# Nanobody variants against NusB

The target is transcription antitermination protein NusB from Candidatus Coatesbacteria.

Target sequence: MTRRRLARESALQMLYQAELAGADGVRESYWSTRFPHPEVVEFADRLVERYFADPERIDGLVRENLENYRLERLGHIERALLRAALAEMLEGETPARVVIDEAVEIGRDYAGEEAVAIVNAVLDRAARKLGLL

Starting nanobody, numbered sequentially along the chain: QVQLVESGGGLVQAGGSLRLSCAASGYTLRIIQVGWYRQAPGKERELVAGIQKYEGDTYYADSVKGRFTISRDNAKNTVYLQMNSLKPEDTAVYYCAAIVLFGPSDRYWGQGTQVTVSS

In silico complex, binder last:
Amino acid sequence: MTRRRLARESALQMLYQAELAGADGVRESYWSTRFPHPEVVEFADRLVERYFADPERIDGLVRENLENYRLERLGHIERALLRAALAEMLEGETPARVVIDEAVEIGRDYAGEEAVAIVNAVLDRAARKLGLL
Amino acid sequence: QVQLVESGGGLVQAGGSLRLSCAASGYTLRIIQVGWYRQAPGKERELVAGIQKYEGDTYYADSVKGRFTISRDNAKNTVYLQMNSLKPEDTAVYYCAAIVLFGPSDRYWGQGTQVTVSS
């Protein structure tokens, strides 16, 4: 769905901005100059809120599934992708394979093939450990 | 980066039509939204119409609904604003702006094109 892709891209951007400039007011700042469909706002905001409800758990899943790599050394886009995708997987509404495929496609568009390889590997391993694949 | 070039402005009589174009170049894959804004002398810049990256999601200010139509030609990286039934109060400099992801600036502006509607 094109609206779901836009919502995922929006959540990704909000997580990216929150990391670089702080989380306070990120939602209001992001949406204030945009004209999104309400479904896009609802879906994107839900992903961002799920990450901030338990960032230690989600970042912990990333750390456990990184191989020879520290979370802090990931690029900002890669880290935001992993955070948003794991937040969506833990929600349980979208099949994990769909979440991973969407994250890979977004990563290809915005971060390049090297980032895609890392994102795919970490998400695949995390999904299997969670019993979602 | 992203560069935007507007064209199509001019002088037109009330009731007439104009079509504005906004041609984008550079890192256009990162554009998620293009909007047309206008600024009349002594007034703040206002969003008039917008179109999102994906089909079906457009925006129009109440003052232009039913008269203006925004559209996109992805092959040309160009966004159009068809302005019909023009009124003198539509007189302004019209700017296009692109909202982008993951850039040093979240918005890029064109230089503007003048629209003047005579009574």

All structures and effects on binding here are computed predictions, and none has been measured.

## V34→M, Q52→E, L101→I, R107→I

In the starting binder, the first incumbent, V34 grazes NusB F35, while Q52 packs on F35 and hydrogen-bonds to its backbone. Binder L101 lies against NusB E9, Q13 and Y110, and binder R107 against T33. Were the binder to take on these mutations, we would predict essentially no change in binding, so the incumbent stays. I101 keeps the same partners, E52 moves to NusB L6, and I107 loosens from T33. New contacts, including a salt bridge from binder D106 to NusB R34, may offset the losses.

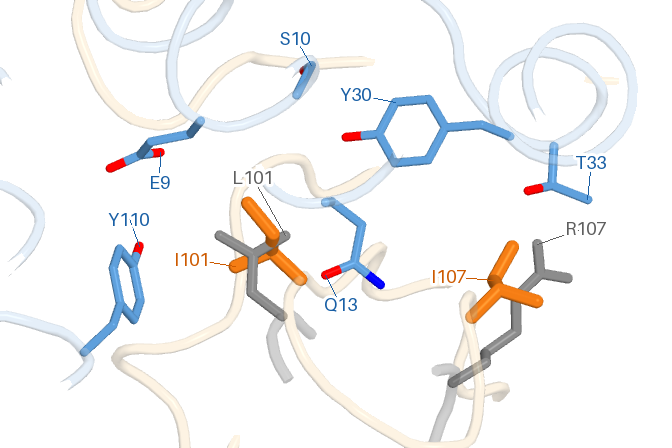
L101→I and R107→I near NusB E9, Q13, T33 and Y110, with old side chains gray, new ones orange and target residues blue. Throughout, dashed lines are the polar contacts of just the one model drawn; the discussion ignores those that don't recur across predictions.

## Y54→F, Y59→S, L101→H, F102→L

Binder Y54 hydrogen-bonds to NusB E9 and packs on T2, R5 and L6, and binder Y59 rests on F35. Beside L101, binder F102 contacts NusB L12, Q13, Y16, I77 and Y110. The computed outcome is negative for binding, and the variant is dropped. It has no reliable pose, so blame cannot be assigned, though it gives up a hydrogen-bonding hydroxyl and two aromatic rings.

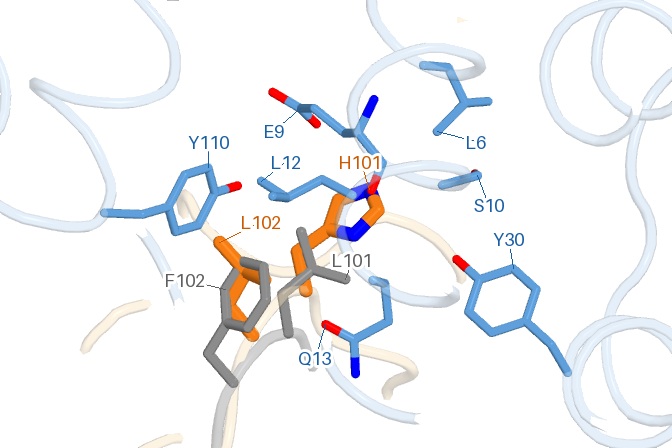
F102→L and L101→H near NusB E9, L12, Q13 and Y110.

## L29→T

Binder L29 only brushes NusB Y110. With this mutation, engagement will likely be preserved, and the incumbent stands. T29 skims NusB D109 and Y110, suggesting a peripheral position.

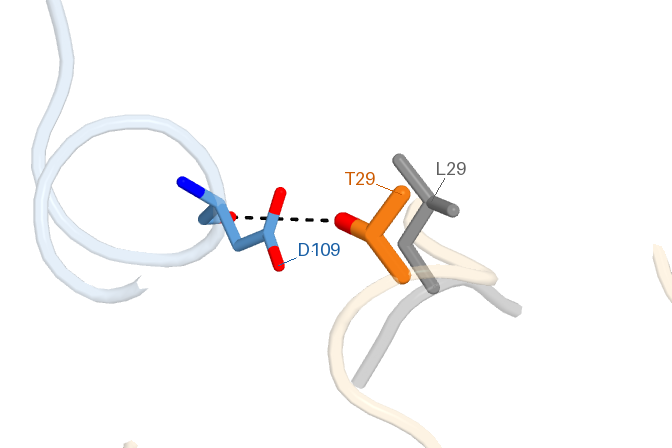
L29→T beside NusB D109.

## Y54→T, T58→W

Binder Y54 sits on the target's first helix, bonded to E9, while binder T58 scarcely reaches NusB F35. Versus the incumbent, this variant is predicted to bind about equally well and is not kept. T54 packs on NusB M1 and L6, W58 remains marginal, and binder Q33 gains a hydrogen bond to the target's T33 backbone. The tyrosine's bond to E9 appears dispensable in this combination.

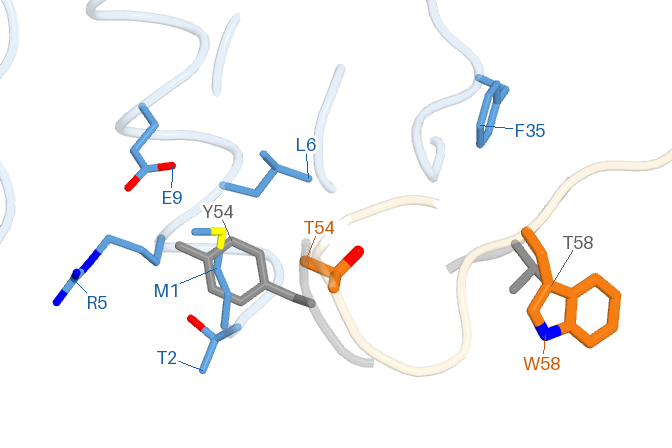
Y54→T and T58→W near NusB M1, L6, E9 and F35.

## R30→F, Q33→Y, V34→Y, G50→V

Binder R30 packs on NusB Y110, and binder Q33 on R34 and F35. The binder's V34 and G50 lightly touch F35. We'd expect this variant to bind more weakly than the incumbent, which stays. No dependable pose emerges. Three larger side chains near the target's F35 loop could crowd it or disturb the nanobody's fold.

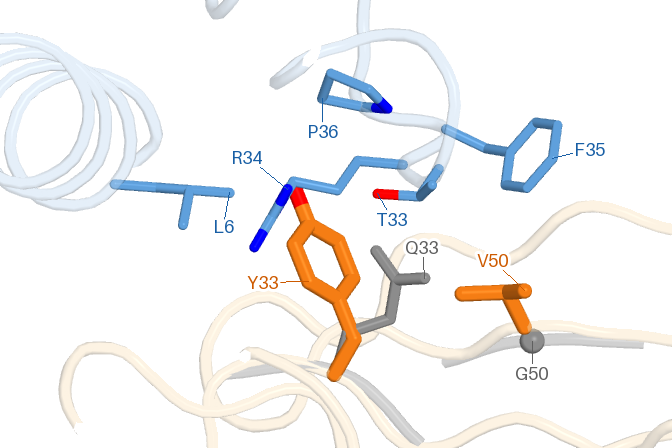
Q33→Y and G50→V near NusB R34, F35 and P36.

## L29→F, I31→H, Y59→W, L101→M

In CDR1, L29 grazes NusB Y110 and I31 has no lasting contact. Binder Y59 covers NusB F35, and binder L101 meets E9, Q13 and Y110. With these four mutations, predicted affinity is raised, and the variant becomes the incumbent.

H31 now packs on NusB D109 and Y110, and W59 keeps F35. M101 adds NusB L12 and a backbone hydrogen bond to Q13. F29 makes no steady contact, and binder R30 and K53 lose their interactions with Y110. The reach of histidine and flexible methionine plausibly helps, but no mutation is isolated.

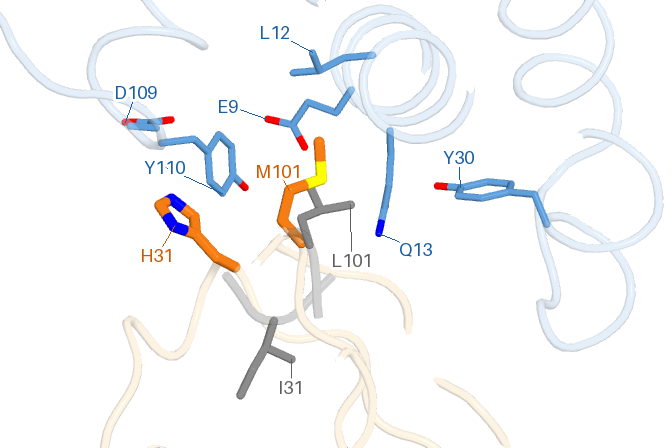
L101→M and I31→H near NusB L12, Q13, D109 and Y110.

## R107→E

Binder R107, in CDR3, now only skims NusB T33. Reversing its charge would leave predicted binding about the same, so arginine stays. E107 is just as loosely engaged, and charge seems to matter little at this edge.

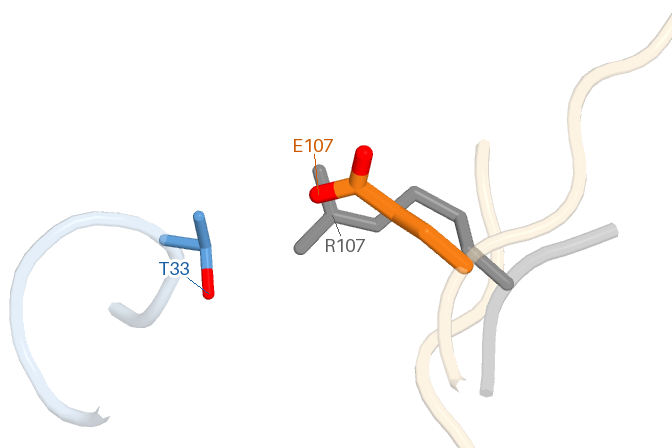
R107→E beside NusB T33.

## G50→R

Binder G50, at the base of CDR2, makes faint contact with NusB F35. The computed outcome is strongly negative for binding, and the mutation is discarded. No credible pose is found. A long, charged side chain probably cannot fit where the target's phenyl ring approaches the binder.

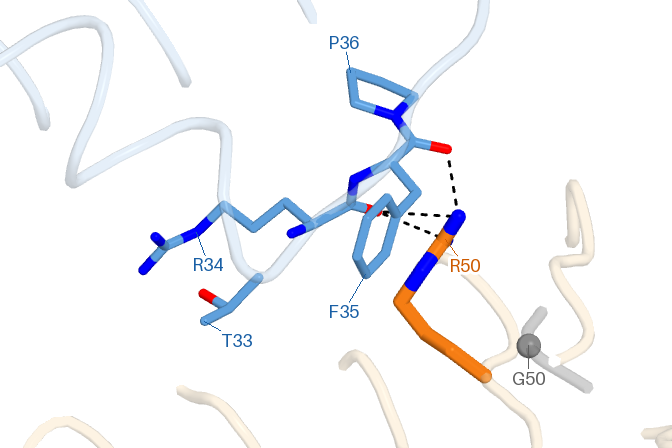
G50→R near NusB R34, F35 and P36.

## G50→L, F102→I

Binder G50 borders NusB F35, while binder F102 sits among L12, Y16, I77 and Y110. With both mutations, engagement will likely be impaired, so neither is kept. L50 packs on NusB R34 and F35, but the pose shifts. I102 misses NusB Y16, and binder M101 loses L12 and Q13. Bulk at 50 may displace the binder, or isoleucine may underfill the hydrophobic patch.

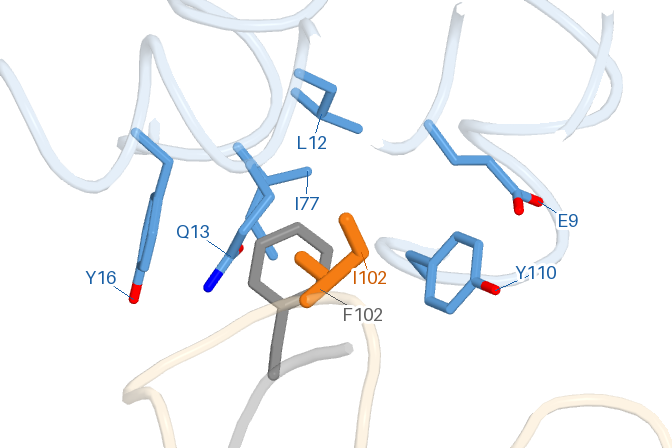
F102→I among NusB L12, Y16, I77 and Y110.

## I51→V, Q52→L, F102→W, R107→E

Binder I51 and R107 graze NusB F35 and T33 respectively. Binder Q52 now rests on NusB L6, and F102 occupies the patch around I77. Versus the incumbent, this variant is predicted to bind far worse and is dropped. It yields no trustworthy pose. R107→E was neutral alone, so suspicion falls on the others, perhaps an oversized tryptophan or lost polarity at 52.

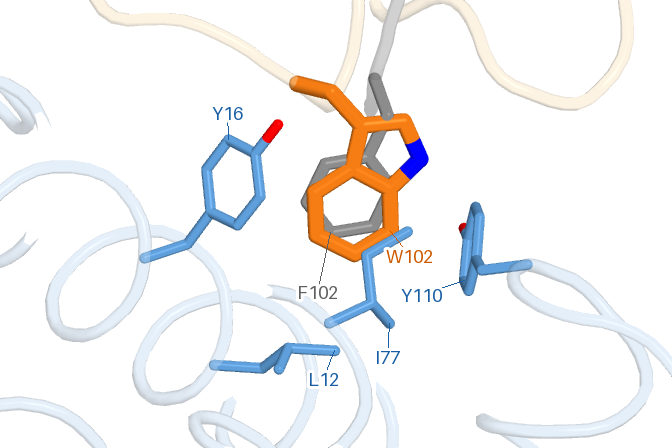
F102→W among NusB L12, Y16, I77 and Y110.

## H31→S, I51→T, K53→N, R107→I

Binder H31 packs on NusB D109 and Y110, and binder K53 forms a salt bridge with E9. I51 and R107 are marginal. We'd expect weaker binding than the incumbent's, so these mutations are set aside. S31 only brushes the target, N53 has no steady contact, and binder M101 loses NusB L12 and its bond to Q13. Packing of I107 on NusB T33 apparently cannot compensate for the lost charge pair and histidine contacts.

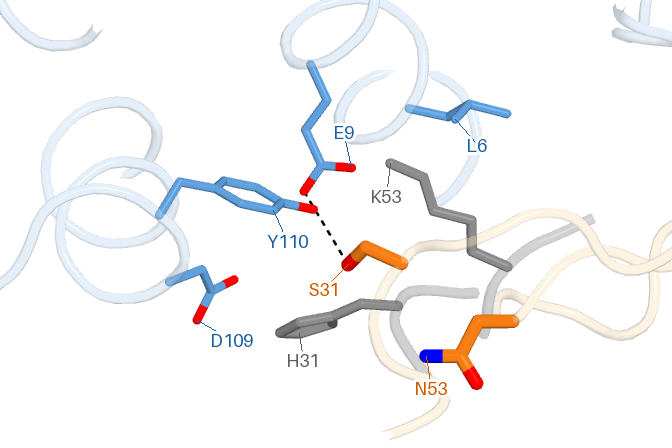
H31→S and K53→N near NusB E9, D109 and Y110.

## Q52→E

Binder Q52 lies against NusB L6. With glutamate here, modelled affinity is raised, and this variant takes over as incumbent. E52 still packs on L6. Binder F102 regains NusB Q13, while M101 loses its hydrogen bond to that residue. These contacts do not explain the gain, which did not appear when the same mutation had three companions earlier. Attraction to the target's arginine-rich N-terminus is one possibility.

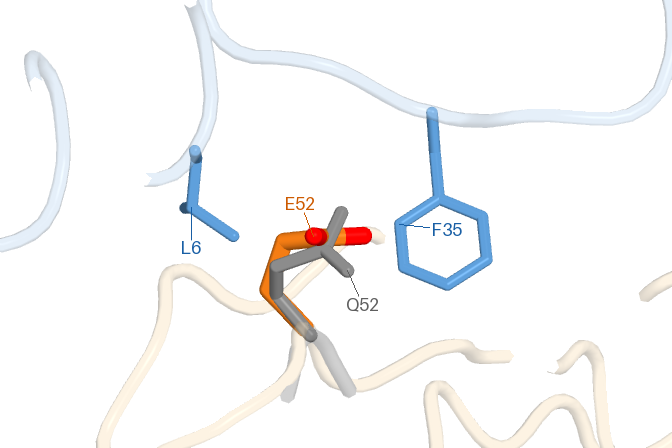
Q52→E near NusB L6 and F35.

## Y27→L, G50→V, K53→V, Y54→N

Binder Y27 grazes NusB Y110, and binder G50 grazes F35. The binder's K53 and Y54 both bond to NusB E9, with Y54 also packing on T2. These mutations would bring a large predicted loss of binding and are not kept. The pose is unresolved. Removing both partners of E9 while adding a branched side chain at 50 is a plausible cause.

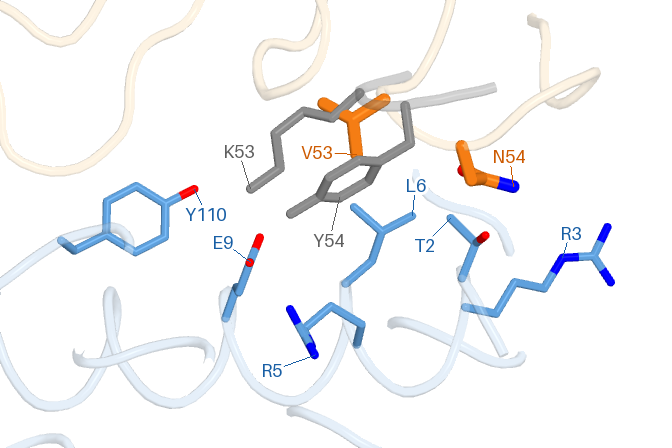
Y54→N and K53→V near NusB T2, L6 and E9, with the variant laid onto the earlier design's pose.

## G50→P, M101→D

Binder G50 barely reaches NusB F35, and binder M101 packs on E9, L12, Q13 and Y110. The computed outcome is positive for binding, making this the incumbent.

P50 packs on F35, its compact ring perhaps fitting where the other replacements did not. D101 forms a salt bridge with NusB R34 and a hydrogen bond to Y110, and binder H31 gains a hydrogen bond to D109. Together these seem to outweigh the like charge of NusB E9 close to D101, though the two mutations' shares are unknown.

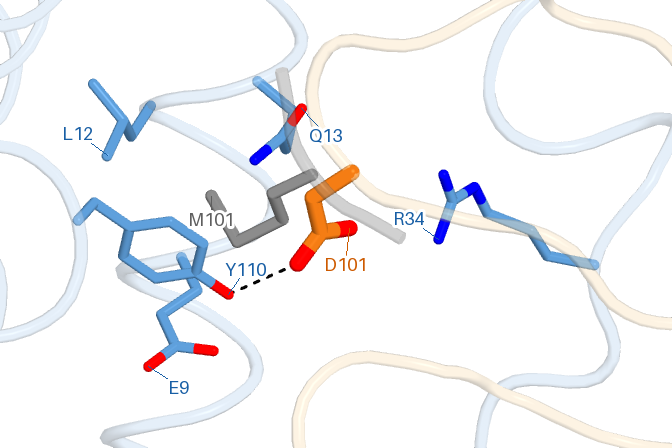
M101→D near NusB E9, Q13, R34 and Y110.

## K53→G, S105→K

Binder K53 pairs with NusB E9 and hydrogen-bonds to Y110, while binder S105 skims T33. With these mutations, engagement will likely be severely impaired, and the incumbent remains. There is no convincing pose. Losing the lysine may leave E9 uncompensated near binder D101, although K105 could also contribute.

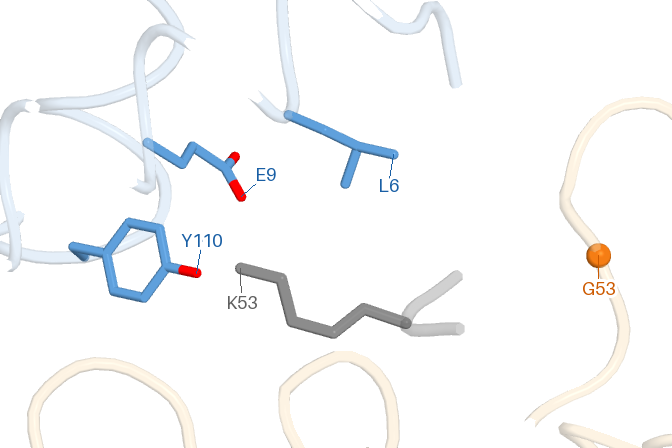
K53→G near NusB L6, E9 and Y110, with the variant laid onto the earlier design's pose.

## V100→Q, D101→L

Binder V100 brushes NusB R34, while binder D101 bonds to R34 and Y110. Versus the incumbent, this variant is predicted to bind far worse and is dropped. Q100 makes no lasting contact. L101 packs on NusB E9, Q13 and Y110 as it did originally, but cannot make either polar bond. That loss is a likely cause, though Q100 may also disturb CDR3.

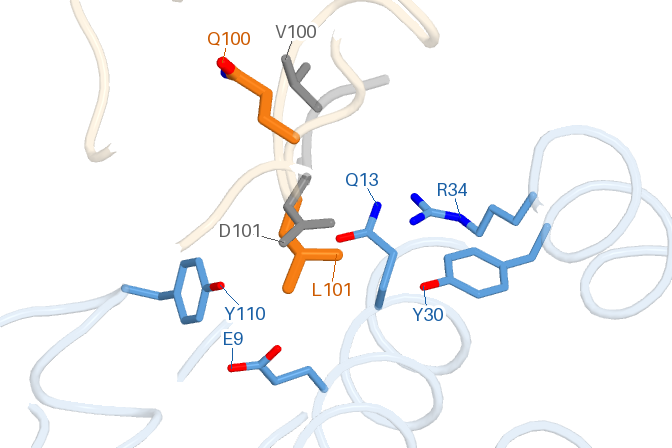
D101→L and V100→Q near NusB E9, Q13, R34 and Y110.

## The final design

The best design carries L29→F, I31→H, G50→P, Q52→E, Y59→W and L101→D. It is predicted to bind far better than the starting nanobody, with moderate confidence in the modelled interface.

Final sequence: QVQLVESGGGLVQAGGSLRLSCAASGYTFRHIQVGWYRQAPGKERELVAPIEKYEGDTWYADSVKGRFTISRDNAKNTVYLQMNSLKPEDTAVYYCAAIVDFGPSDRYWGQGTQVTVSS

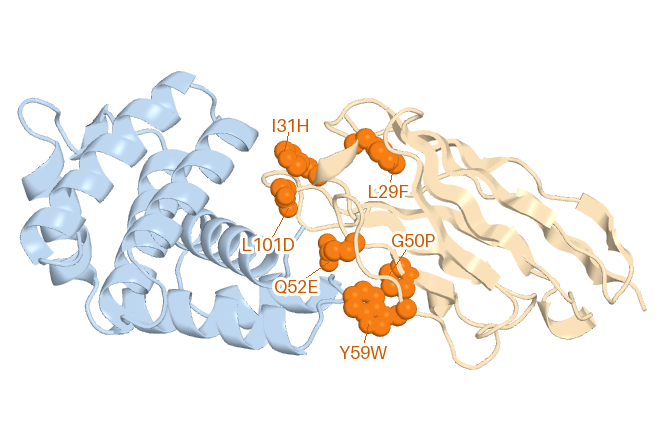
The final complex, with NusB pale blue, the binder pale orange and side chains that differ from the start as orange spheres.

## What NusB wants from a binder

The predictions favor two hydrophobic anchors. Binder F102 fills the patch of NusB L12, Y16, I77 and Y110, while binder Q33, L47, P50 and W59 surround NusB F35. Keep phenylalanine at 102, since every replacement fared worse, though always alongside other mutations. At 50, favor proline or glycine, avoid arginine, and be wary of valine and leucine.

Around these anchors, the predictions favor complementary charges: binder K53 with NusB E9, D101 with R34, D57 with R3, and R30 with D109. Every variant lacking K53 lost ground. Histidine suits binder position 31, beside NusB D109 and Y110. Glutamate at 52 is the only gain traced to a single mutation, though its mechanism is unclear. Binder positions 29, 58 and 107 look tolerant, and 54 can accept threonine, so these are the safer places to vary.